Q: What is the target, and how does the starting design sit on it?

A: The target is a bacterial SnoaL-like domain-containing protein, and the binder is a nanobody. All structures and outcomes here come from a structural model, so they are plausible predictions that no experiment has confirmed.

Q: Here are the sequences, each numbered sequentially rather than by an antibody scheme.

Target: MLKQLTQDYIKAFGTKDINAISNMLCTDFTLCDPEIKKNAVNGIQGKEACLKAMQGIFDGCKALNFKARNIFVCENTTLIEFSLQIDSVLLEGVDIIEWEKSNETFLMKELRAYLDMPKG

Starting binder: QLQLQESGPGLVKPSETLSLTCTVSGGSVSTYLTYWGWIRQPPGKGLEWIGHIDLFGNTKYNPSLENRVTISVDTSKNQFSLKLSSVTAADTAVYYCARGYKYYSRYDHRGQGTLVTVSS

Predicted structure:
Amino acid sequence: MLKQLTQDYIKAFGTKDINAISNMLCTDFTLCDPEIKKNAVNGIQGKEACLKAMQGIFDGCKALNFKARNIFVCENTTLIEFSLQIDSVLLEGVDIIEWEKSNETFLMKELRAYLDMPKG
Amino acid sequence: QLQLQESGPGLVKPSETLSLTCTVSGGSVSTYLTYWGWIRQPPGKGLEWIGHIDLFGNTKYNPSLENRVTISVDTSKNQFSLKLSSVTAADTAVYYCARGYKYYSRYDHRGQGTLVTVSS
Repeated sequence: MLKQLTQDYIKAFGTKDINAISNMLCTDFTLCDPEIKKNAVNGIQGKEACLKAMQGIFDGCKALNFKARNIFVCENTTLIEFSLQIDSVLLEGVDIIEWEKSNETFLMKELRAYLDMPKG
Repeated sequence: QLQLQESGPGLVKPSETLSLTCTVSGGSVSTYLTYWGWIRQPPGKGLEWIGHIDLFGNTKYNPSLENRVTISVDTSKNQFSLKLSSVTAADTAVYYCARGYKYYSRYDHRGQGTLVTVSS
């Protein structure tokens, strides 16, 4: 189930489908880009703020292509080994998604993004 | 379409603080995976990177300037700013604000630039 839900998220993000993403998030969802060396996790707190930040990406580009090389599932956690093409810019990294059971399905509770070094 | 516009005084006295604001339109400063940066070009010289800030407030500065530079963001006004303290004639330059993606080596958007002259 979680592998399919993770694939659904990948498709929704890659097609800029903010409504589909919205239906996948816990109300208290957080979006993080933690930097271990800074000993601080400055995440975006709350579903609405996270959706606004994602919409910012969608509004700021013409072409968006989000792909997974691998998807791993462990208990209520999924991991995406991803590539994200934003117009002429290619970003690569790992997304870690913590899922929370909600009725007969799961909602995203937290996404932590870890990006590779710049490719020059 | 995303647009960046620099504003601020064109003349600053030596030893004072240079203060510039970048207004973002056609997009949001609260955008995930994004760096908001400042670069400058002294007359007859190449571009010099000053620093950048992300939506979490994490900053990175050019080591040669870091003790005099502050970059901040104002989400309510959709702006980010530069303060450069203790200026000298060597700080005379055209200043540009810019947008880049996190872990990407180049800015993909920048403003038209504003000349700041440091003079008595």

Which residues meet?

A: In the binder's CDR1, Thr31 rests on the target's helical Gly56 and Ile57, Tyr32 lies between helix and strands, and Leu33 touches target Leu115. In CDR2, Leu55 and Phe56 cover target Ile44, while Asp54 sits near the like-charged target Glu35. In CDR3, Lys102 forms a salt bridge with target Asp33, and Tyr101, Tyr103 and Tyr104 spread over a largely hydrophobic patch that includes target Val89, Leu91 and Leu115. Each trial makes one substitution in the incumbent, the best binder so far, and is compared with it.

Q: What does Tyr32 to Trp do?

A: The modelled interface improves, and this becomes the incumbent. Tyrosine touches target Leu31, Asp33, Ile57 and Ala113 and hydrogen-bonds to the Cys32 backbone. Tryptophan gives up Cys32 and Asp33 but adds target Phe13, Met54, Leu111 and Ala53, the last with a backbone hydrogen bond. Its larger ring probably fills this hydrophobic pocket better, although binder Leu33 loses target Leu115.

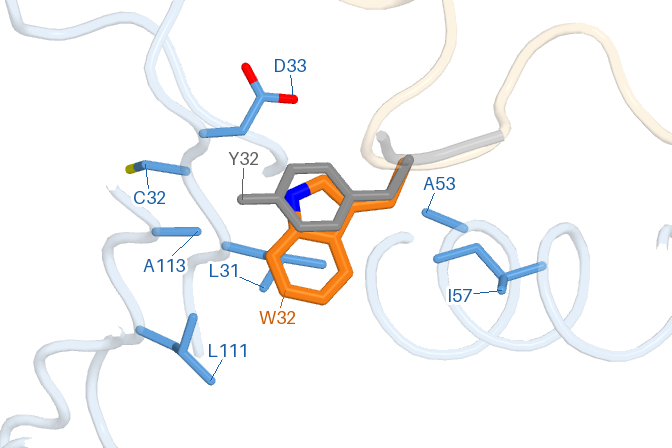
Tyr32 to Trp, with the old side chain gray, the new one orange and target residues, including Leu31, Ala53 and Ile57, blue. The close-ups each come from a single predicted structure, whose polar contacts are dashed; the description keeps to bonds found in a majority of the models.

Q: And Tyr104 to Ser?

A: Predicted binding is about level, so the incumbent stays. Tyrosine lies against target Val89, whereas serine only grazes Val89 and Pro118. That suggests the ring contributes little.

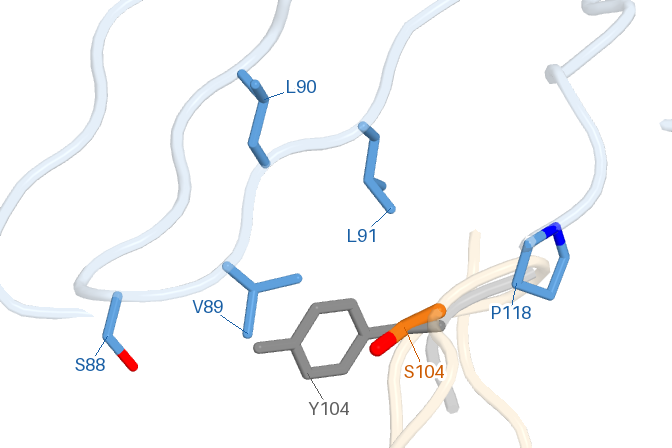
Tyr104 to Ser beside target Val89 and Pro118.

Q: What about Tyr103 to Ile?

A: It is a predicted loss. Tyrosine's contacts with target Pro34 and Leu115 give way to Leu91 and Pro118. Binder Leu33 and Lys102 pick up target Leu115, but that apparently cannot replace a broad aromatic ring.

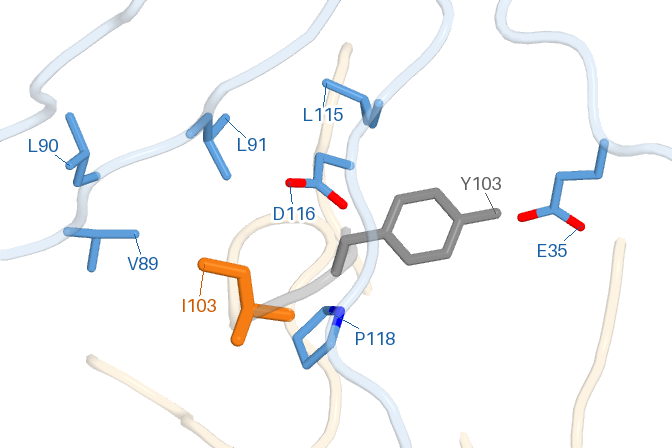
Tyr103 to Ile among target Leu91, Leu115 and Pro118.

Q: How does Tyr104 to Phe fare?

A: The modelled interface holds steady, and tyrosine stays. Both rings rest on target Val89, so the hydroxyl seems dispensable.

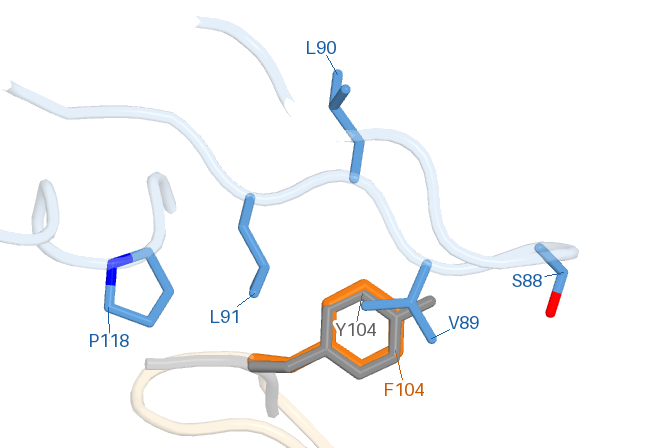
Tyr104 to Phe near target Val89 and Leu91.

Q: And Tyr101 to Phe?

A: This is predicted to boost binding and is carried forward. Either ring contacts target Ile86, Val89 and Leu91, and removing a polar hydroxyl plausibly suits those oily neighbours. Binder Lys102 also gains a salt bridge with target Glu35, which may contribute.

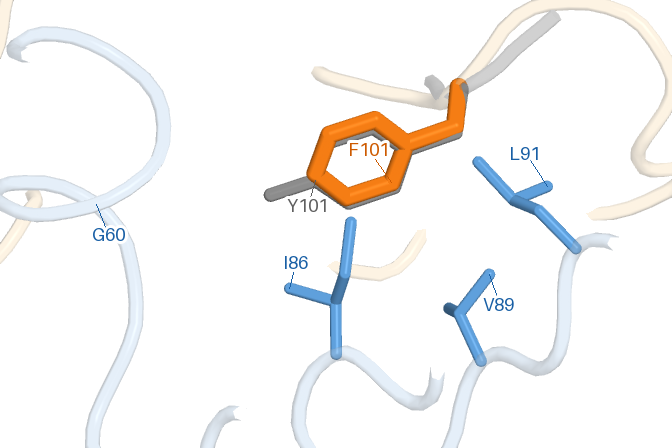
Tyr101 to Phe with target Ile86, Val89 and Leu91.

Q: What happens with Leu33 to His?

A: The modelled interface deteriorates sharply. Leucine touches target Asp33, while histidine lies against Leu91 and Leu115, where a polar ring may be poorly accommodated. Binder Asn58 also loses its hydrogen bond to target Asn42.

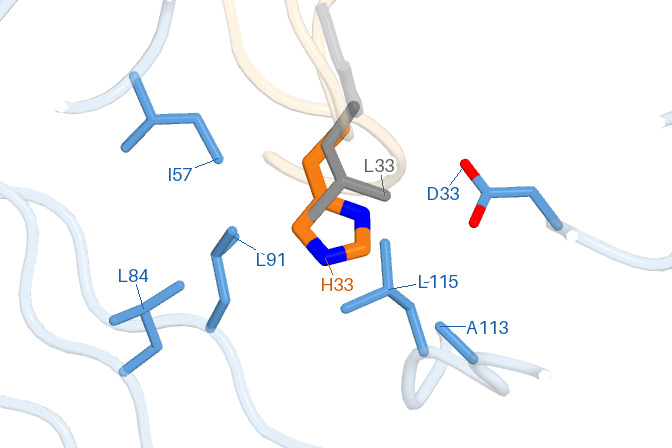
Leu33 to His near target Asp33, Leu91 and Leu115.

Q: What does Tyr103 to Arg give?

A: It is predicted to diminish binding. In this incumbent, tyrosine spans target Leu115, Asp116, Met117 and Pro118. Arginine drops Met117 and makes no salt bridge with Asp116, so it probably brings the costs of charge and flexibility with little return.

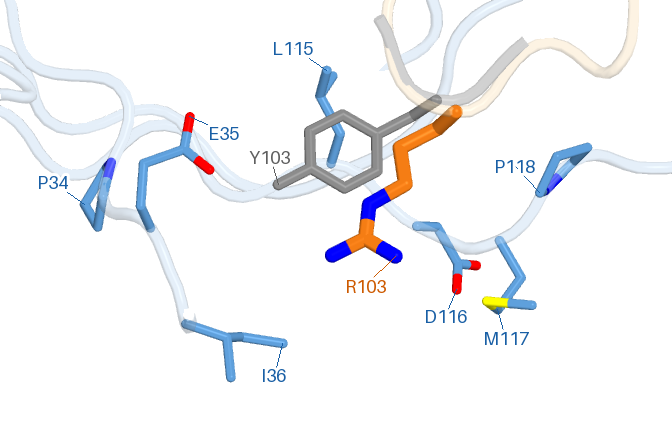
Tyr103 to Arg alongside target Leu115, Asp116, Met117 and Pro118.

Q: How about Tyr104 to Leu?

A: The result is a predicted loss. The side chain moves from target Val89 to Leu91 and Pro118, and binder Leu33 leaves target Asp33. Since serine is tolerated here, the placement of leucine's branched bulk is a likelier cause than the missing ring.

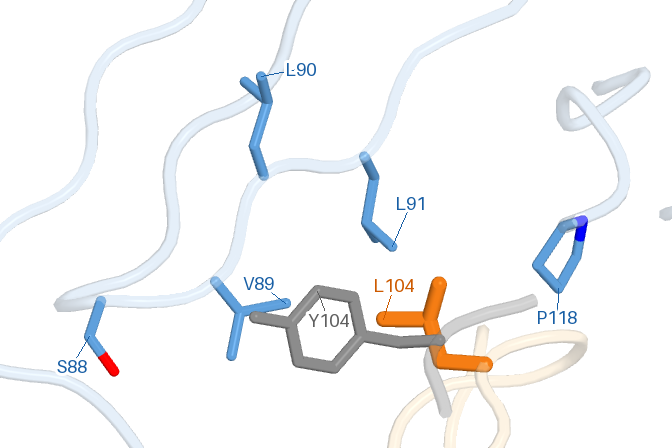
Tyr104 to Leu beside target Val89, Leu91 and Pro118.

Q: And Asp108 to Lys, in CDR3?

A: The modelled interface deteriorates. Lysine keeps aspartate's contact with target Val89 and adds a hydrogen bond to Ser88, with further contacts appearing in CDR1 and CDR2. These additions do not explain the decline.

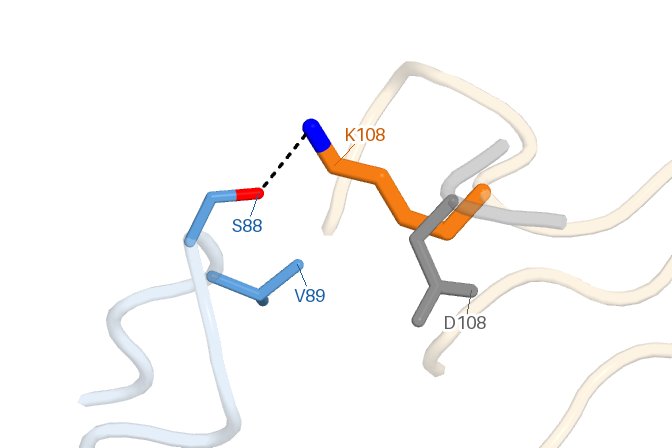
Asp108 to Lys next to target Ser88 and Val89.

Q: What comes of Leu33 to Met?

A: Predicted binding diminishes. Methionine keeps the contact with target Asp33 and also reaches Leu115, so the contacts give no clear reason. Holding its more flexible chain still may carry a cost.

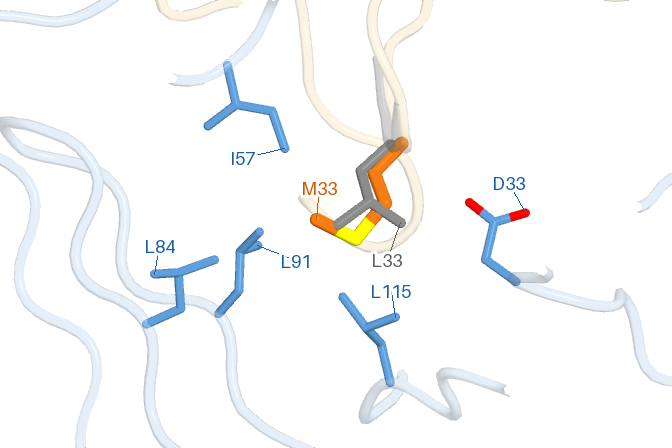
Leu33 to Met with target Asp33 and Leu115.

Q: What about Phe56 to Thr?

A: The prediction is essentially unchanged, and the incumbent stands. Phenylalanine covers target Asn42, Gly43 and Ile44, while threonine merely brushes Ile44. Binder Tyr103 gains a hydrogen bond to target Asp33, and target Glu35 parts from both the repelling binder Asp54 and the attracting binder Lys102. These effects may cancel.

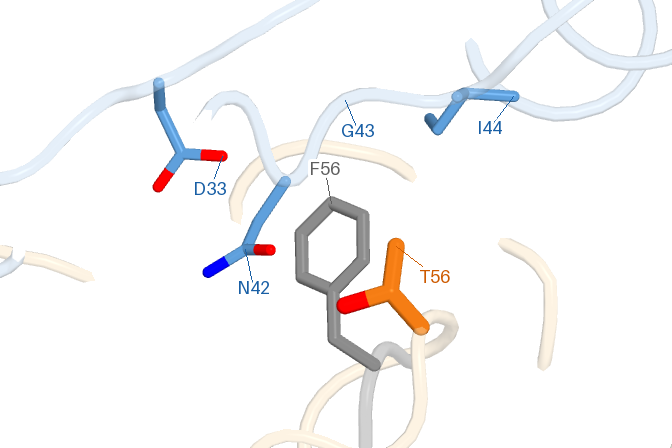
Phe56 to Thr beside target Asn42, Gly43 and Ile44.

Q: How does Trp32 to Leu fare?

A: It brings a large predicted loss. Leucine retains target Leu31, Ala53 and Ile57 and the backbone hydrogen bond, but misses Leu111 and Ala113, probably leaving the pocket underfilled. Binder Lys102 also loses its salt bridge with target Glu35.

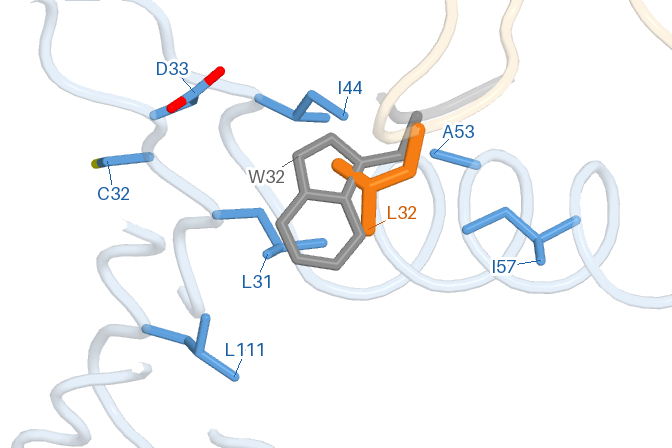
Trp32 to Leu among target Leu31, Ala53, Ile57 and Leu111.

Q: And Leu33 to Trp?

A: The modelled interface deteriorates severely. Leucine sits against target Asp33, but the tryptophan variant cannot be placed reliably, so its contacts are unknown. The ring may simply be too large.

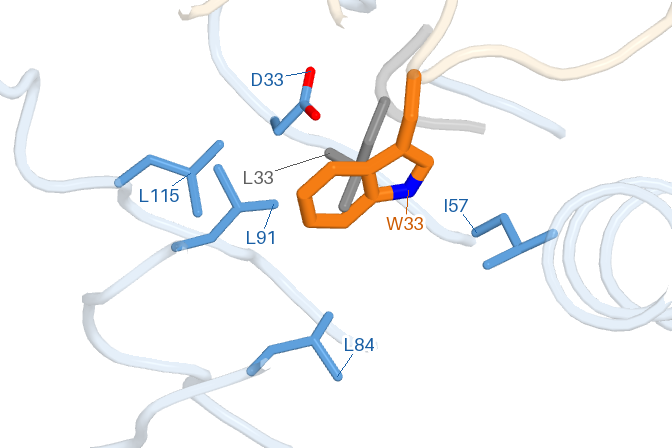
Leu33 to Trp with target Asp33, Ile57 and Leu115.

Q: What does Phe56 to Leu do?

A: It gives a large predicted gain and becomes the incumbent. Of phenylalanine's contacts, leucine keeps only target Asn42. Elsewhere, binder Trp32 now hydrogen-bonds to target Asp33, binder Tyr103 bonds to that residue's backbone, and binder Ser30 meets target Lys52. Target Glu35 separates from binder Asp54 and Lys102, but it does so with threonine too, so relieved repulsion alone is an unlikely explanation. Leucine may let the loops settle while keeping packing that threonine cannot supply.

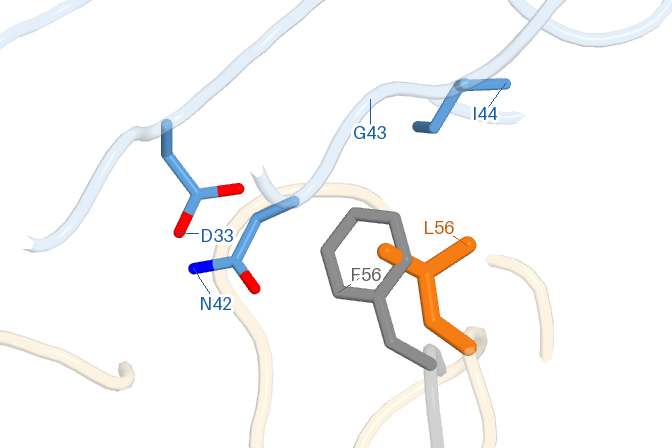
Phe56 to Leu near target Asp33, Asn42 and Ile44.

Q: What happens with Trp32 to Tyr in this incumbent?

A: It is predicted to diminish binding. Tyrosine bonds to the backbone of target Cys32, but forfeits tryptophan's hydrogen bond to Asp33 and its contacts with Ile44 and Ala113. Binder Tyr103 also loses its bond to the target Asp33 backbone. A new bond from binder Tyr35 to target Glu35 apparently does not compensate.

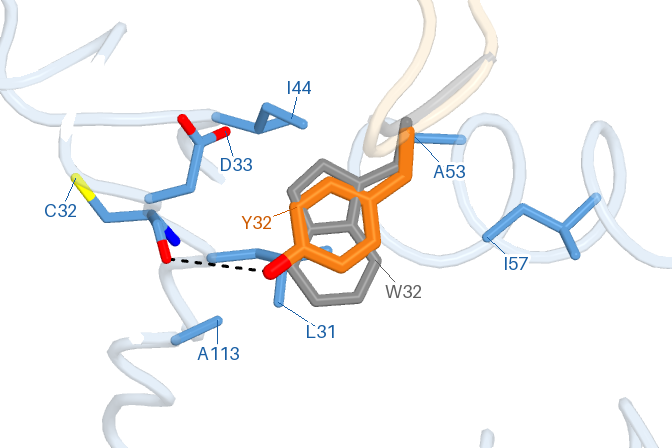
Trp32 to Tyr among target Cys32, Asp33, Ile44 and Ala113.

Q: And Tyr104 to Leu, now that the binder carries Leu56?

A: Again the modelled interface deteriorates. Leucine keeps target Val89 this time and adds Leu91, while hydrogen bonds disappear from binder Asn58 to target Asn42 and from binder Tyr103 to the target Asp33 backbone. Both leucine trials reach target Leu91, which may nudge the binder out of position.

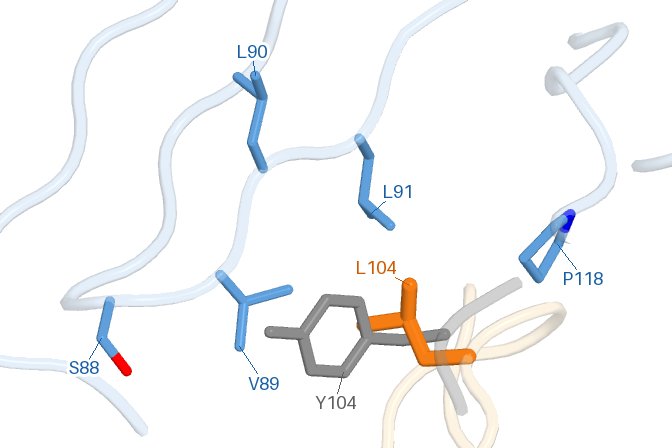
Tyr104 to Leu with target Val89 and Leu91.

Q: How about Thr31 to Tyr?

A: The predicted loss is large. Threonine fits against target Gly56 and Ile57, whereas the tyrosine variant has no trustworthy modelled position. Glycine allows a close approach to the helix, which probably leaves little room for a ring.

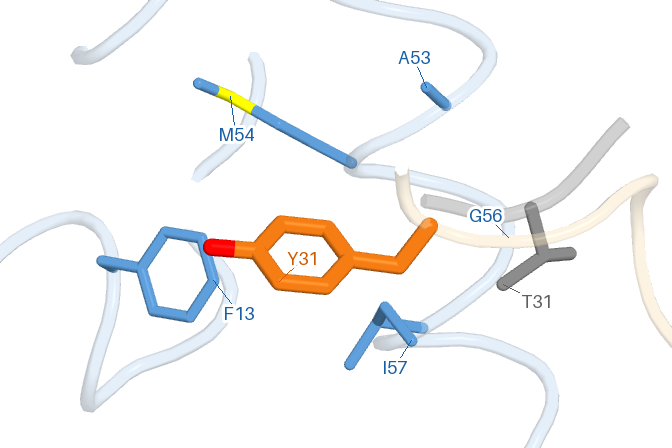
Thr31 to Tyr beside target Gly56 and Ile57.

Q: What does Lys102 to Leu give?

A: It is predicted to diminish binding greatly. Leucine still touches target Asp33 but cannot form lysine's salt bridge, and binder Asn58 and Tyr103 each lose a hydrogen bond. Covering an acidic group without a countercharge is the likely penalty.

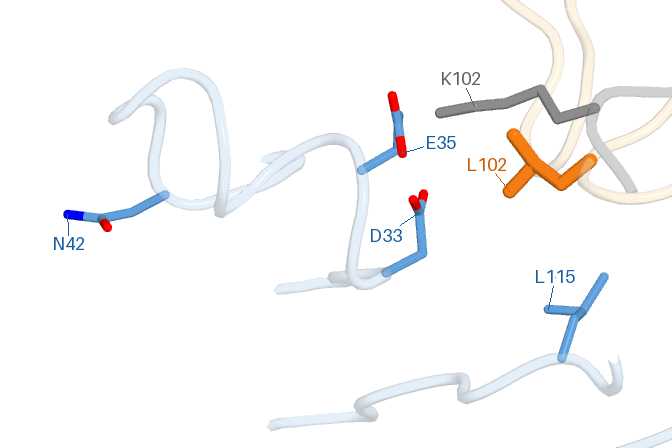
Lys102 to Leu near target Asp33, Glu35 and Asn42.

Q: And Trp32 to Ile?

A: The modelled interface deteriorates steeply. Isoleucine picks up target Phe13 and Met54 but loses Ile44, Ala113 and the hydrogen bond to Asp33. Binder Leu33 and Tyr103 also lose interactions with target Asp33. As with leucine, hydrophobicity alone seems a poor replacement for tryptophan's broad, flat ring.

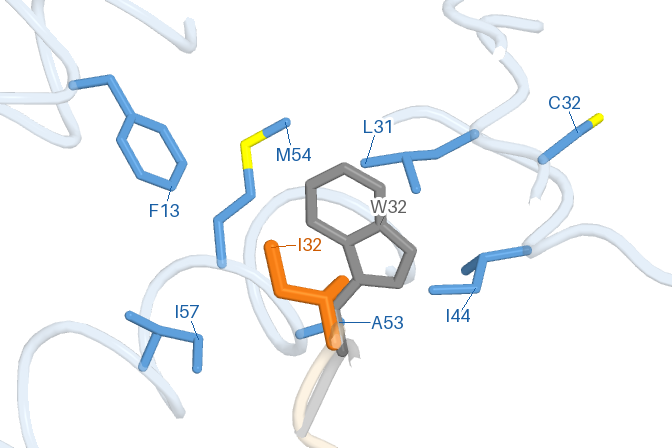
Trp32 to Ile among target Phe13, Leu31, Ile44 and Met54.

Q: Which design ranks highest overall?

A: The one carrying Tyr32 to Trp, Phe56 to Leu and Tyr101 to Phe. It shows a large predicted gain over the start, and its interface is modelled with confidence.

Final binder: QLQLQESGPGLVKPSETLSLTCTVSGGSVSTWLTYWGWIRQPPGKGLEWIGHIDLLGNTKYNPSLENRVTISVDTSKNQFSLKLSSVTAADTAVYYCARGFKYYSRYDHRGQGTLVTVSS

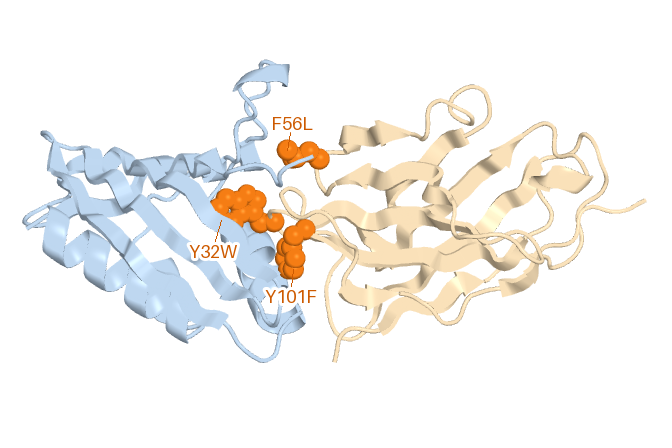
The whole final complex, with the target pale blue, the binder pale orange and the side chains that differ from the start as orange spheres.

Q: What does this target want from a binder?

A: The predictions favor a large aromatic at binder position 32, in the pocket lined by target Leu31, Ala53, Ile57 and Ala113. Tryptophan leads, tyrosine trails, and leucine and isoleucine fall far behind. They also favor polar partners for target Asp33: a positive charge from binder Lys102 and hydrogen bonds from binder Trp32 and Tyr103, whose ring outperforms both isoleucine and arginine.

Around that core, they favor nonpolar phenylalanine at binder position 101, against target Ile86 and Val89, and medium-sized leucine at binder position 56, by target Asn42. Binder position 104 accepts tyrosine, phenylalanine or serine, but fares worse with leucine. The other binder changes to avoid are tyrosine in place of the small Thr31, lysine at 108, and histidine, methionine or tryptophan in place of Leu33. Extra contacts alone do not secure a predicted gain; shape and charge appear to matter more.